The binder covered a patch on the stress response protein NhaX from Rhodobacterales where the target's last strand lies beside a helix and the N-terminus. The design, a 63-residue minibinder, paired its first strand with that target strand and laid its helix across the neighboring side chains.

Target sequence: MFNQIIVAFDGSDHAESAVRAACDIAGRYNAKLHVVHVPQLYDEAFAVGYATVTLPVSTETIQESGASMIARAEEIAKEEGKTFASTNILSGPPGDAILSCARDKDADLVILGRRGLGSLRGVLMGSVSQNLAAHADCAVMTVK

Starting binder sequence: MDMRLRYVNSDGTRFEVEVRDGKLRIFIRRRDGSFEEKEEEPPSEDFTPEEFVEIFLEVIREN

This is the structural model for those sequences.
Amino acid sequence: MFNQIIVAFDGSDHAESAVRAACDIAGRYNAKLHVVHVPQLYDEAFAVGYATVTLPVSTETIQESGASMIARAEEIAKEEGKTFASTNILSGPPGDAILSCARDKDADLVILGRRGLGSLRGVLMGSVSQNLAAHADCAVMTVK
Amino acid sequence: MDMRLRYVNSDGTRFEVEVRDGKLRIFIRRRDGSFEEKEEEPPSEDFTPEEFVEIFLEVIREN
Repeated sequence: MFNQIIVAFDGSDHAESAVRAACDIAGRYNAKLHVVHVPQLYDEAFAVGYATVTLPVSTETIQESGASMIARAEEIAKEEGKTFASTNILSGPPGDAILSCARDKDADLVILGRRGLGSLRGVLMGSVSQNLAAHADCAVMTVK
Repeated sequence: MDMRLRYVNSDGTRFEVEVRDGKLRIFIRRRDGSFEEKEEEPPSEDFTPEEFVEIFLEVIREN
């Protein structure tokens, strides 16, 4: 029986499928849905003439990027007739952030896409999925 | 749609249910090391995530 469902969203096609699957399951069990997005944090490089300058990514840029991802997930959920009980923009390693969110929400199910943005034939998503499967106290589902 | 669900219940039994390439597979590994693997036809070619999770819950109840 599922009462609290978390879907991890990074904007990829598989993540969009994961949101739709989460909405379908939540409808069956009248579960609360939570979305989590973990922005990738890396410095930006700019060309100034023939030189390169690296600047840290601002907190505002991180929040704006996270807000855009949450808005996309909310748009998909609305198409499926659902709304999120909470939206979560977290930082740090994605697996650890998702686990922390799952514990905070007493999640019964965590859903994520099989592949994320920037994945090259599954290399990155495999480690996040394995981390979740090894350490989560709830069911972990992937969607392709 | 390919789906995979993994769960470890309170007695340490590991469950995995997946649909991939139109085949439904069920894996059960118990704490004593025993292992079961079954392959079945899904209920329909276009079964939903809701139906998939219902199969998973039935597997949990039966094992």

Every structure and binding effect described here was computed, not measured. Each mutant was made from the current lead, the best design up to that point, and compared with it. Mutations always refer to the binder.

## Mutant 1: E54D

E54, on the binder's helix, lay against target R28 and formed a salt bridge with it. Predicted affinity rose with E54D, which became the current lead.

D54 kept the salt bridge and added a hydrogen bond to target Y29, although binder E50 lost its own bridge to R28. The shorter side chain probably placed its carboxylate where it could reach both partners.

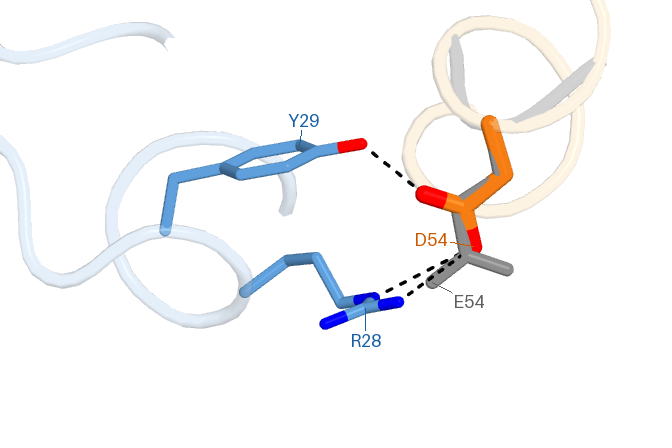
E54D beside target R28 and Y29, with the old side chain in gray, the new one in orange and target residues in blue. Each close-up shows one of several predicted models, with close polar atoms joined by dashes; the discussion ignores those that don't recur across predictions.

## Mutant 2: P49I

P49 rested its ring on A21, D24 and I25 of the target helix. The isoleucine mutant scored below the current lead, so proline stayed.

I49 still touched A21 and I25 but no longer met D24. The compact ring may have fitted this meeting point of two helices better than a branched side chain.

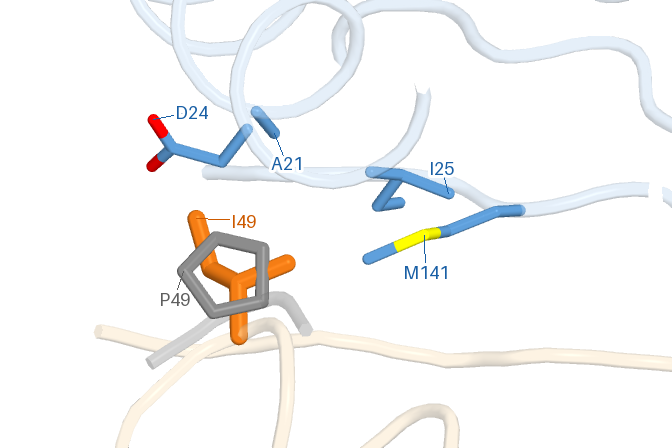
P49I with target A21, D24, I25 and M141.

## Mutant 3: V8L

V8, in the binder's first strand, made no lasting contact with the target. V8L left predicted affinity about the same and was not kept.

Leucine found no steady partner either, which probably explains the indifference. Binder P49 lost its contact with target D24 at no evident cost.

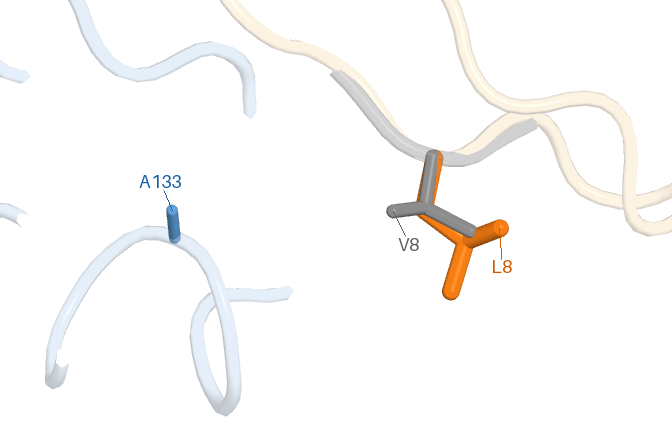
V8L shown with target A133.

## Mutant 4: L57Y

L57Y replaced a helix leucine that leaned on the aromatic rings of target F2 and Y29. The calculation disfavored it, and the current lead stood.

Y57 instead touched target M1 and hydrogen-bonded to its backbone. The larger, more polar side chain apparently could not settle where leucine had, and the new bond did not seem to compensate.

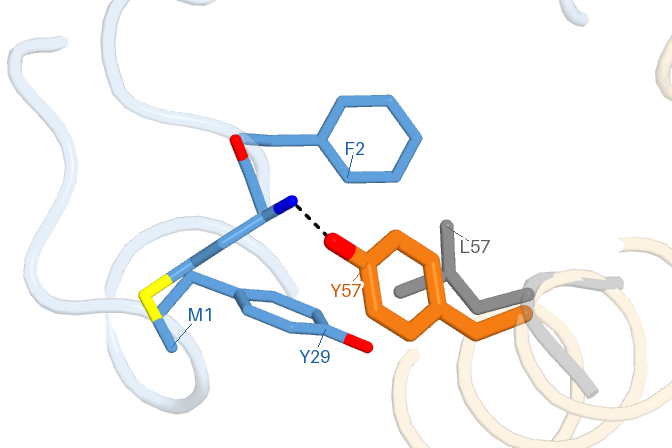
L57Y near target M1, F2 and Y29.

## Mutant 5: D2A

D2, at the start of the binder's first strand, touched target K144 and shared a backbone hydrogen bond with it. With alanine there, predicted affinity fell sharply, and the mutation was dropped.

The binder could no longer be placed reliably on the target. Alanine can make the same backbone bond, so the side chain presumably mattered, perhaps through its negative charge near the lysine.

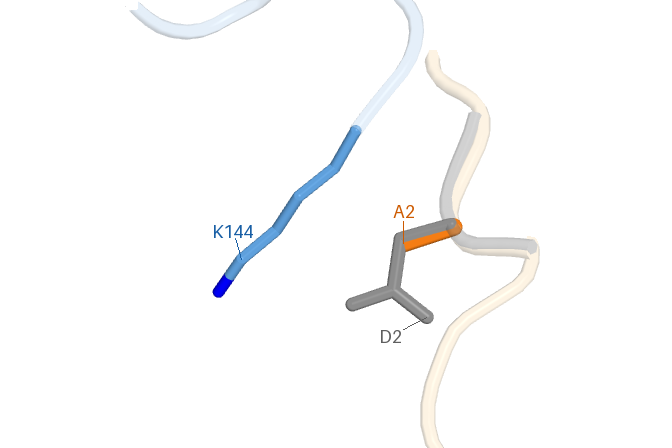
D2A next to target K144.

## Mutant 6: Y7F/P49R

Binder Y7 lay against target C138 and A139, while P49 sat on the target helix. Y7F/P49R scored far below the current lead and was discarded.

No dependable binding arrangement emerged. Arginine may have been too large for the proline's site, or the tyrosine hydroxyl may have mattered, but the two effects could not be separated.

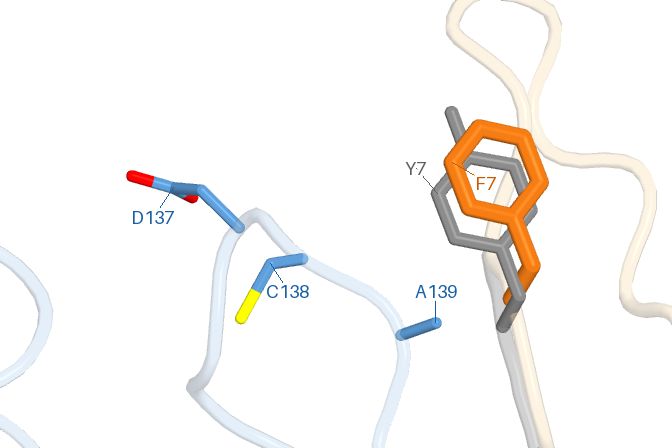
Y7F, laid onto the earlier design's pose, with target D137, C138 and A139.

## Mutant 7: R20P/V53L

R20, in the binder's second strand, sat near the like-charged target R114, and V53 nestled among target F2, I25 and Y29. The pair was strongly disfavored by the calculation and set aside.

The modelled complex was too uncertain to yield contacts. Proline removes a backbone hydrogen-bond donor and often disrupts strands, while leucine could have crowded the valine's site. Either might have been responsible.

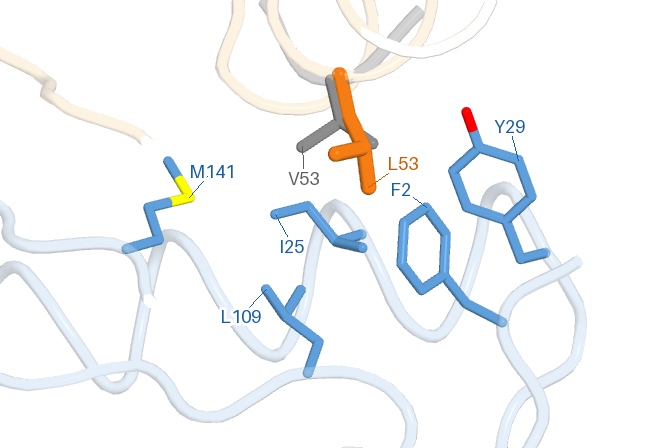
V53L among target F2, I25, Y29, L109 and M141.

## Mutant 8: V53R

V53R changed only the valine facing target F2, I25 and Y29. Predicted affinity fell steeply, so valine remained.

The mutant had no convincing position on the target. A long, charged side chain probably could not enter this hydrophobic cluster without clashing or giving up its surrounding water.

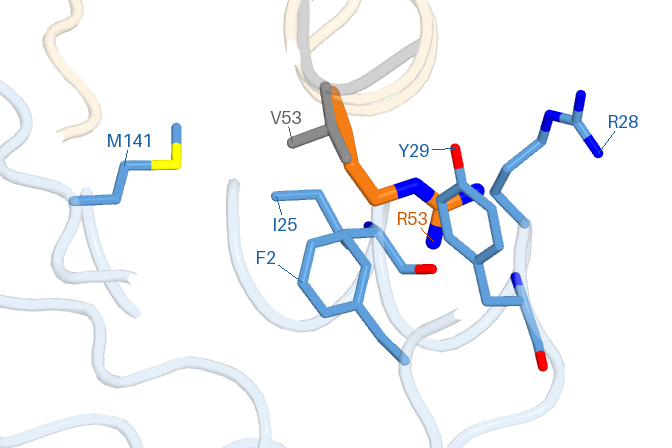
V53R, superimposed on the earlier design's pose, with target F2, I25, R28, Y29 and M141.

## Mutant 9: R6V

Binder R6 touched target A133 and paired through its backbone with target V140. R6V was favored by the calculation and joined E54D in the current lead.

V6 made the same contacts, so these did not explain the gain. One possibility is that valine, whose beta-branched shape suits strands, steadied the backbone for pairing.

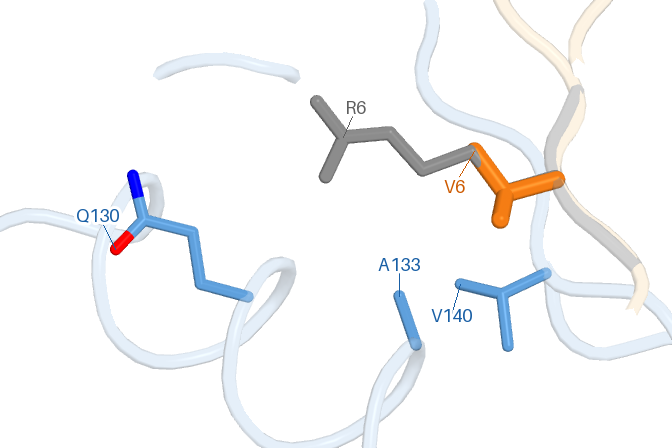
R6V with target Q130, A133 and V140.

## Mutant 10: V6I

V6I added a carbon to the new valine beside target A133 and V140. It scored about level with the current lead, which kept valine.

Isoleucine preserved both the packing and the backbone bond. It is also beta-branched, consistent with strand preference mattering more here than exact size.

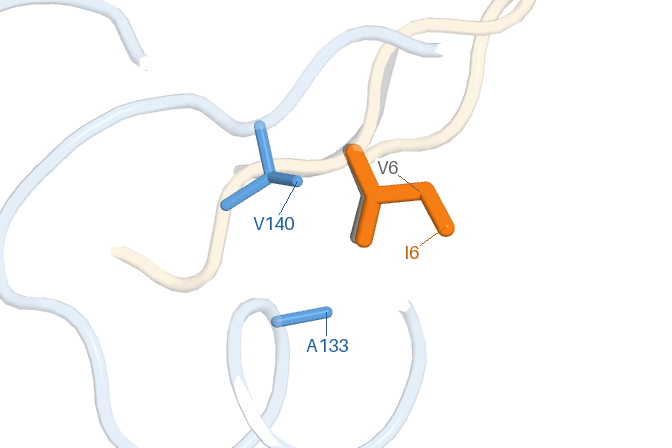
V6I alongside target A133 and V140.

## Mutant 11: D2N/P49E

D2N removed the charge beside target K144, and P49E replaced the ring resting on target A21, D24 and I25. Together they scored far below the current lead, and neither was retained.

No trustworthy complex was obtained. Glutamate could have repelled target D24, and asparagine could have lost an attraction to K144, but their shares remained unknown.

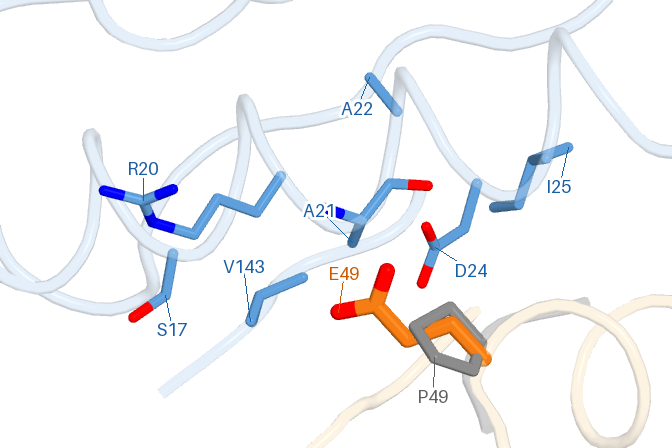
P49E, laid onto the earlier design's pose, with target residues including A21, D24 and I25.

## Mutant 12: L5K

L5 pointed from the binder's first strand onto target M141. The calculation heavily disfavored lysine there, leaving the current lead unchanged.

The binder's placement became uncertain. Covering the methionine with lysine would likely have buried a charge in nonpolar surroundings.

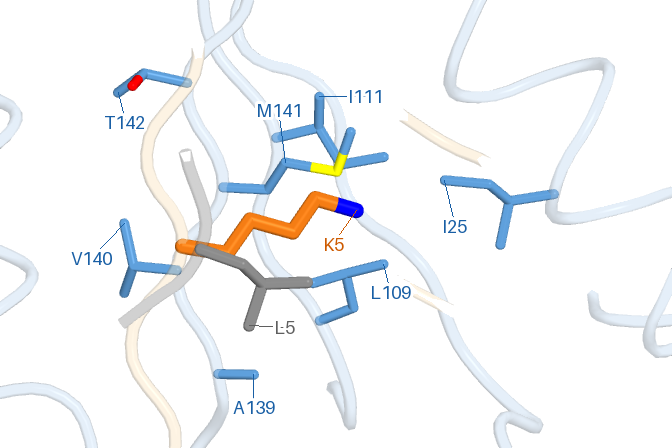
L5K, overlaid on the earlier design's pose, with target residues including I25, L109, A139 and M141.

## Mutant 13: D2W/D54W

Tryptophans replaced both D2, the partner of target K144, and D54, which bonded to target R28 and Y29. Predicted affinity fell a long way, and both aspartates stayed.

W2 kept the backbone bond and spread over target R114, T142, V143 and K144, while binder M1 lost contact with V143. W54 only grazed Y29, with the salt bridge and hydrogen bond gone. The lost polar interactions may have outweighed the added packing, though neither mutation was tested alone.

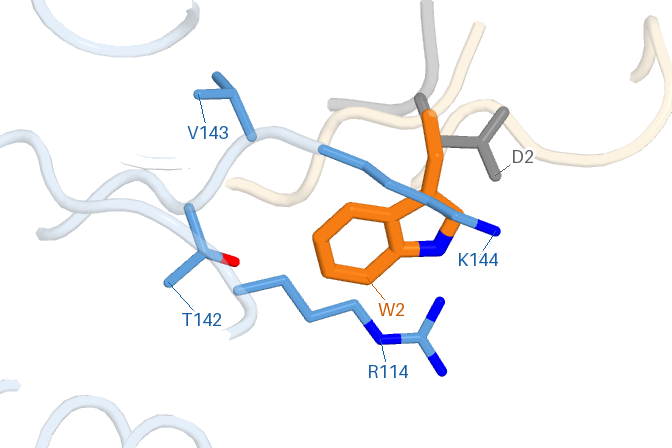
D2W against target R114, T142, V143 and K144.

## Mutant 14: E50A

Binder E50 still lay against target R28, though their salt bridge had disappeared with E54D. E50A scored above the current lead and was carried forward.

A50 touched target D24 and R28, and its backbone hydrogen-bonded to D24, while binder V6 lost contact with target A133. The glutamate had been close to D24 in the starting design, so removing it plausibly relieved repulsion. Alanine also suits helices well.

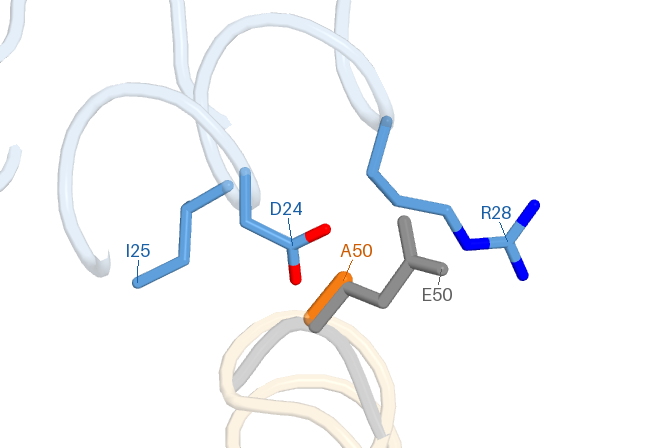
E50A facing target D24, I25 and R28.

## Mutant 15: L5V/L57A

This mutant shortened two binder leucines, L5 on target M141 and L57 on target F2 and Y29. Predicted affinity rose, and both mutations entered the current lead.

V5 still covered M141, A57 touched target M1, and binder F56 regained a contact with target F2 seen in the starting design. Smaller side chains may have let the helix settle, or valine may have steadied the strand. Neither mutation could be credited alone.

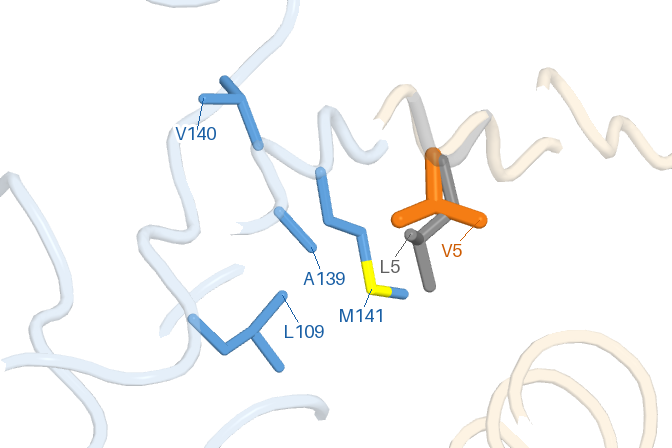
L5V with target L109, A139, V140 and M141.

## Mutant 16: F52N

F52 reached from the binder's helix to target M141. F52N was strongly disfavored by the calculation and was not adopted.

The prediction gave no reliable bound structure. A small polar amide probably could not replace the ring's hydrophobic cover, and the binder's own fold may also have suffered.

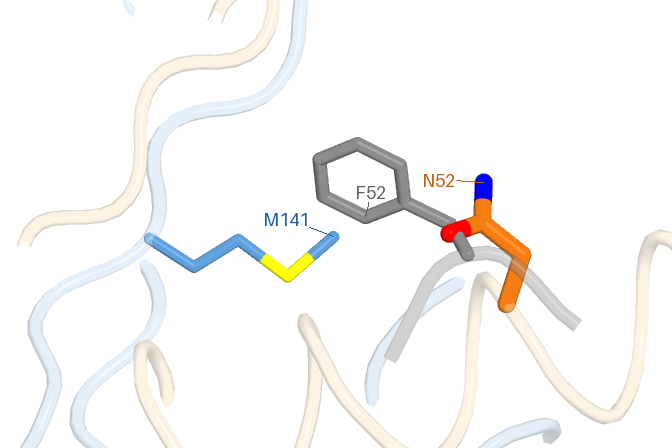
F52N, placed on the earlier design's pose, beside target M141.

## The final design and what the target wants

The best design overall was mutant 15, which carried L5V/R6V/E50A/D54's parent mutation E54D along with L57A. It scored far above the starting binder, and its interface was predicted with confidence.

Final binder sequence: MDMRVVYVNSDGTRFEVEVRDGKLRIFIRRRDGSFEEKEEEPPSEDFTPAEFVDIFAEVIREN

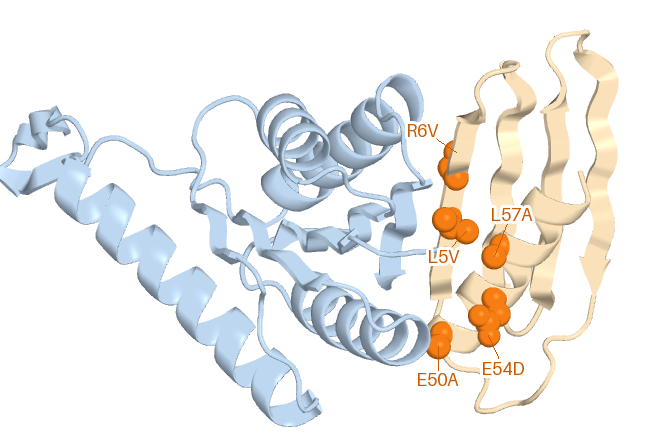
The whole final complex, with the target in pale blue, the binder in pale orange and side chains that differ from the start as orange spheres.

The predictions favor a binder strand whose positions 2, 4 and 6 pair through the backbone with target K144, T142 and V140. They prefer aspartate at 2, a nonpolar residue such as valine at 5 over target M141, and valine or isoleucine at 6. Binder Y7 covered target C138 and A139 but was never varied alone.

On the binder's helix, they favor proline at 49 against target A21, D24 and I25, phenylalanine at 52 on target M141, and valine at 53 among target F2, I25 and Y29. Around that hydrophobic center, alanine suits position 50 beside target D24, and aspartate at 54 engages target R28 and Y29. Alanine at 57 was favored in combination with valine at 5.

The predictions argue against positive charge at binder positions 5 and 53, a small polar residue at 52, tyrosine at 57, and replacing D2 or P49. Overall, they favor compact nonpolar packing beside the paired strands, with acidic side chains placed near the target's basic residues and away from its acidic ones.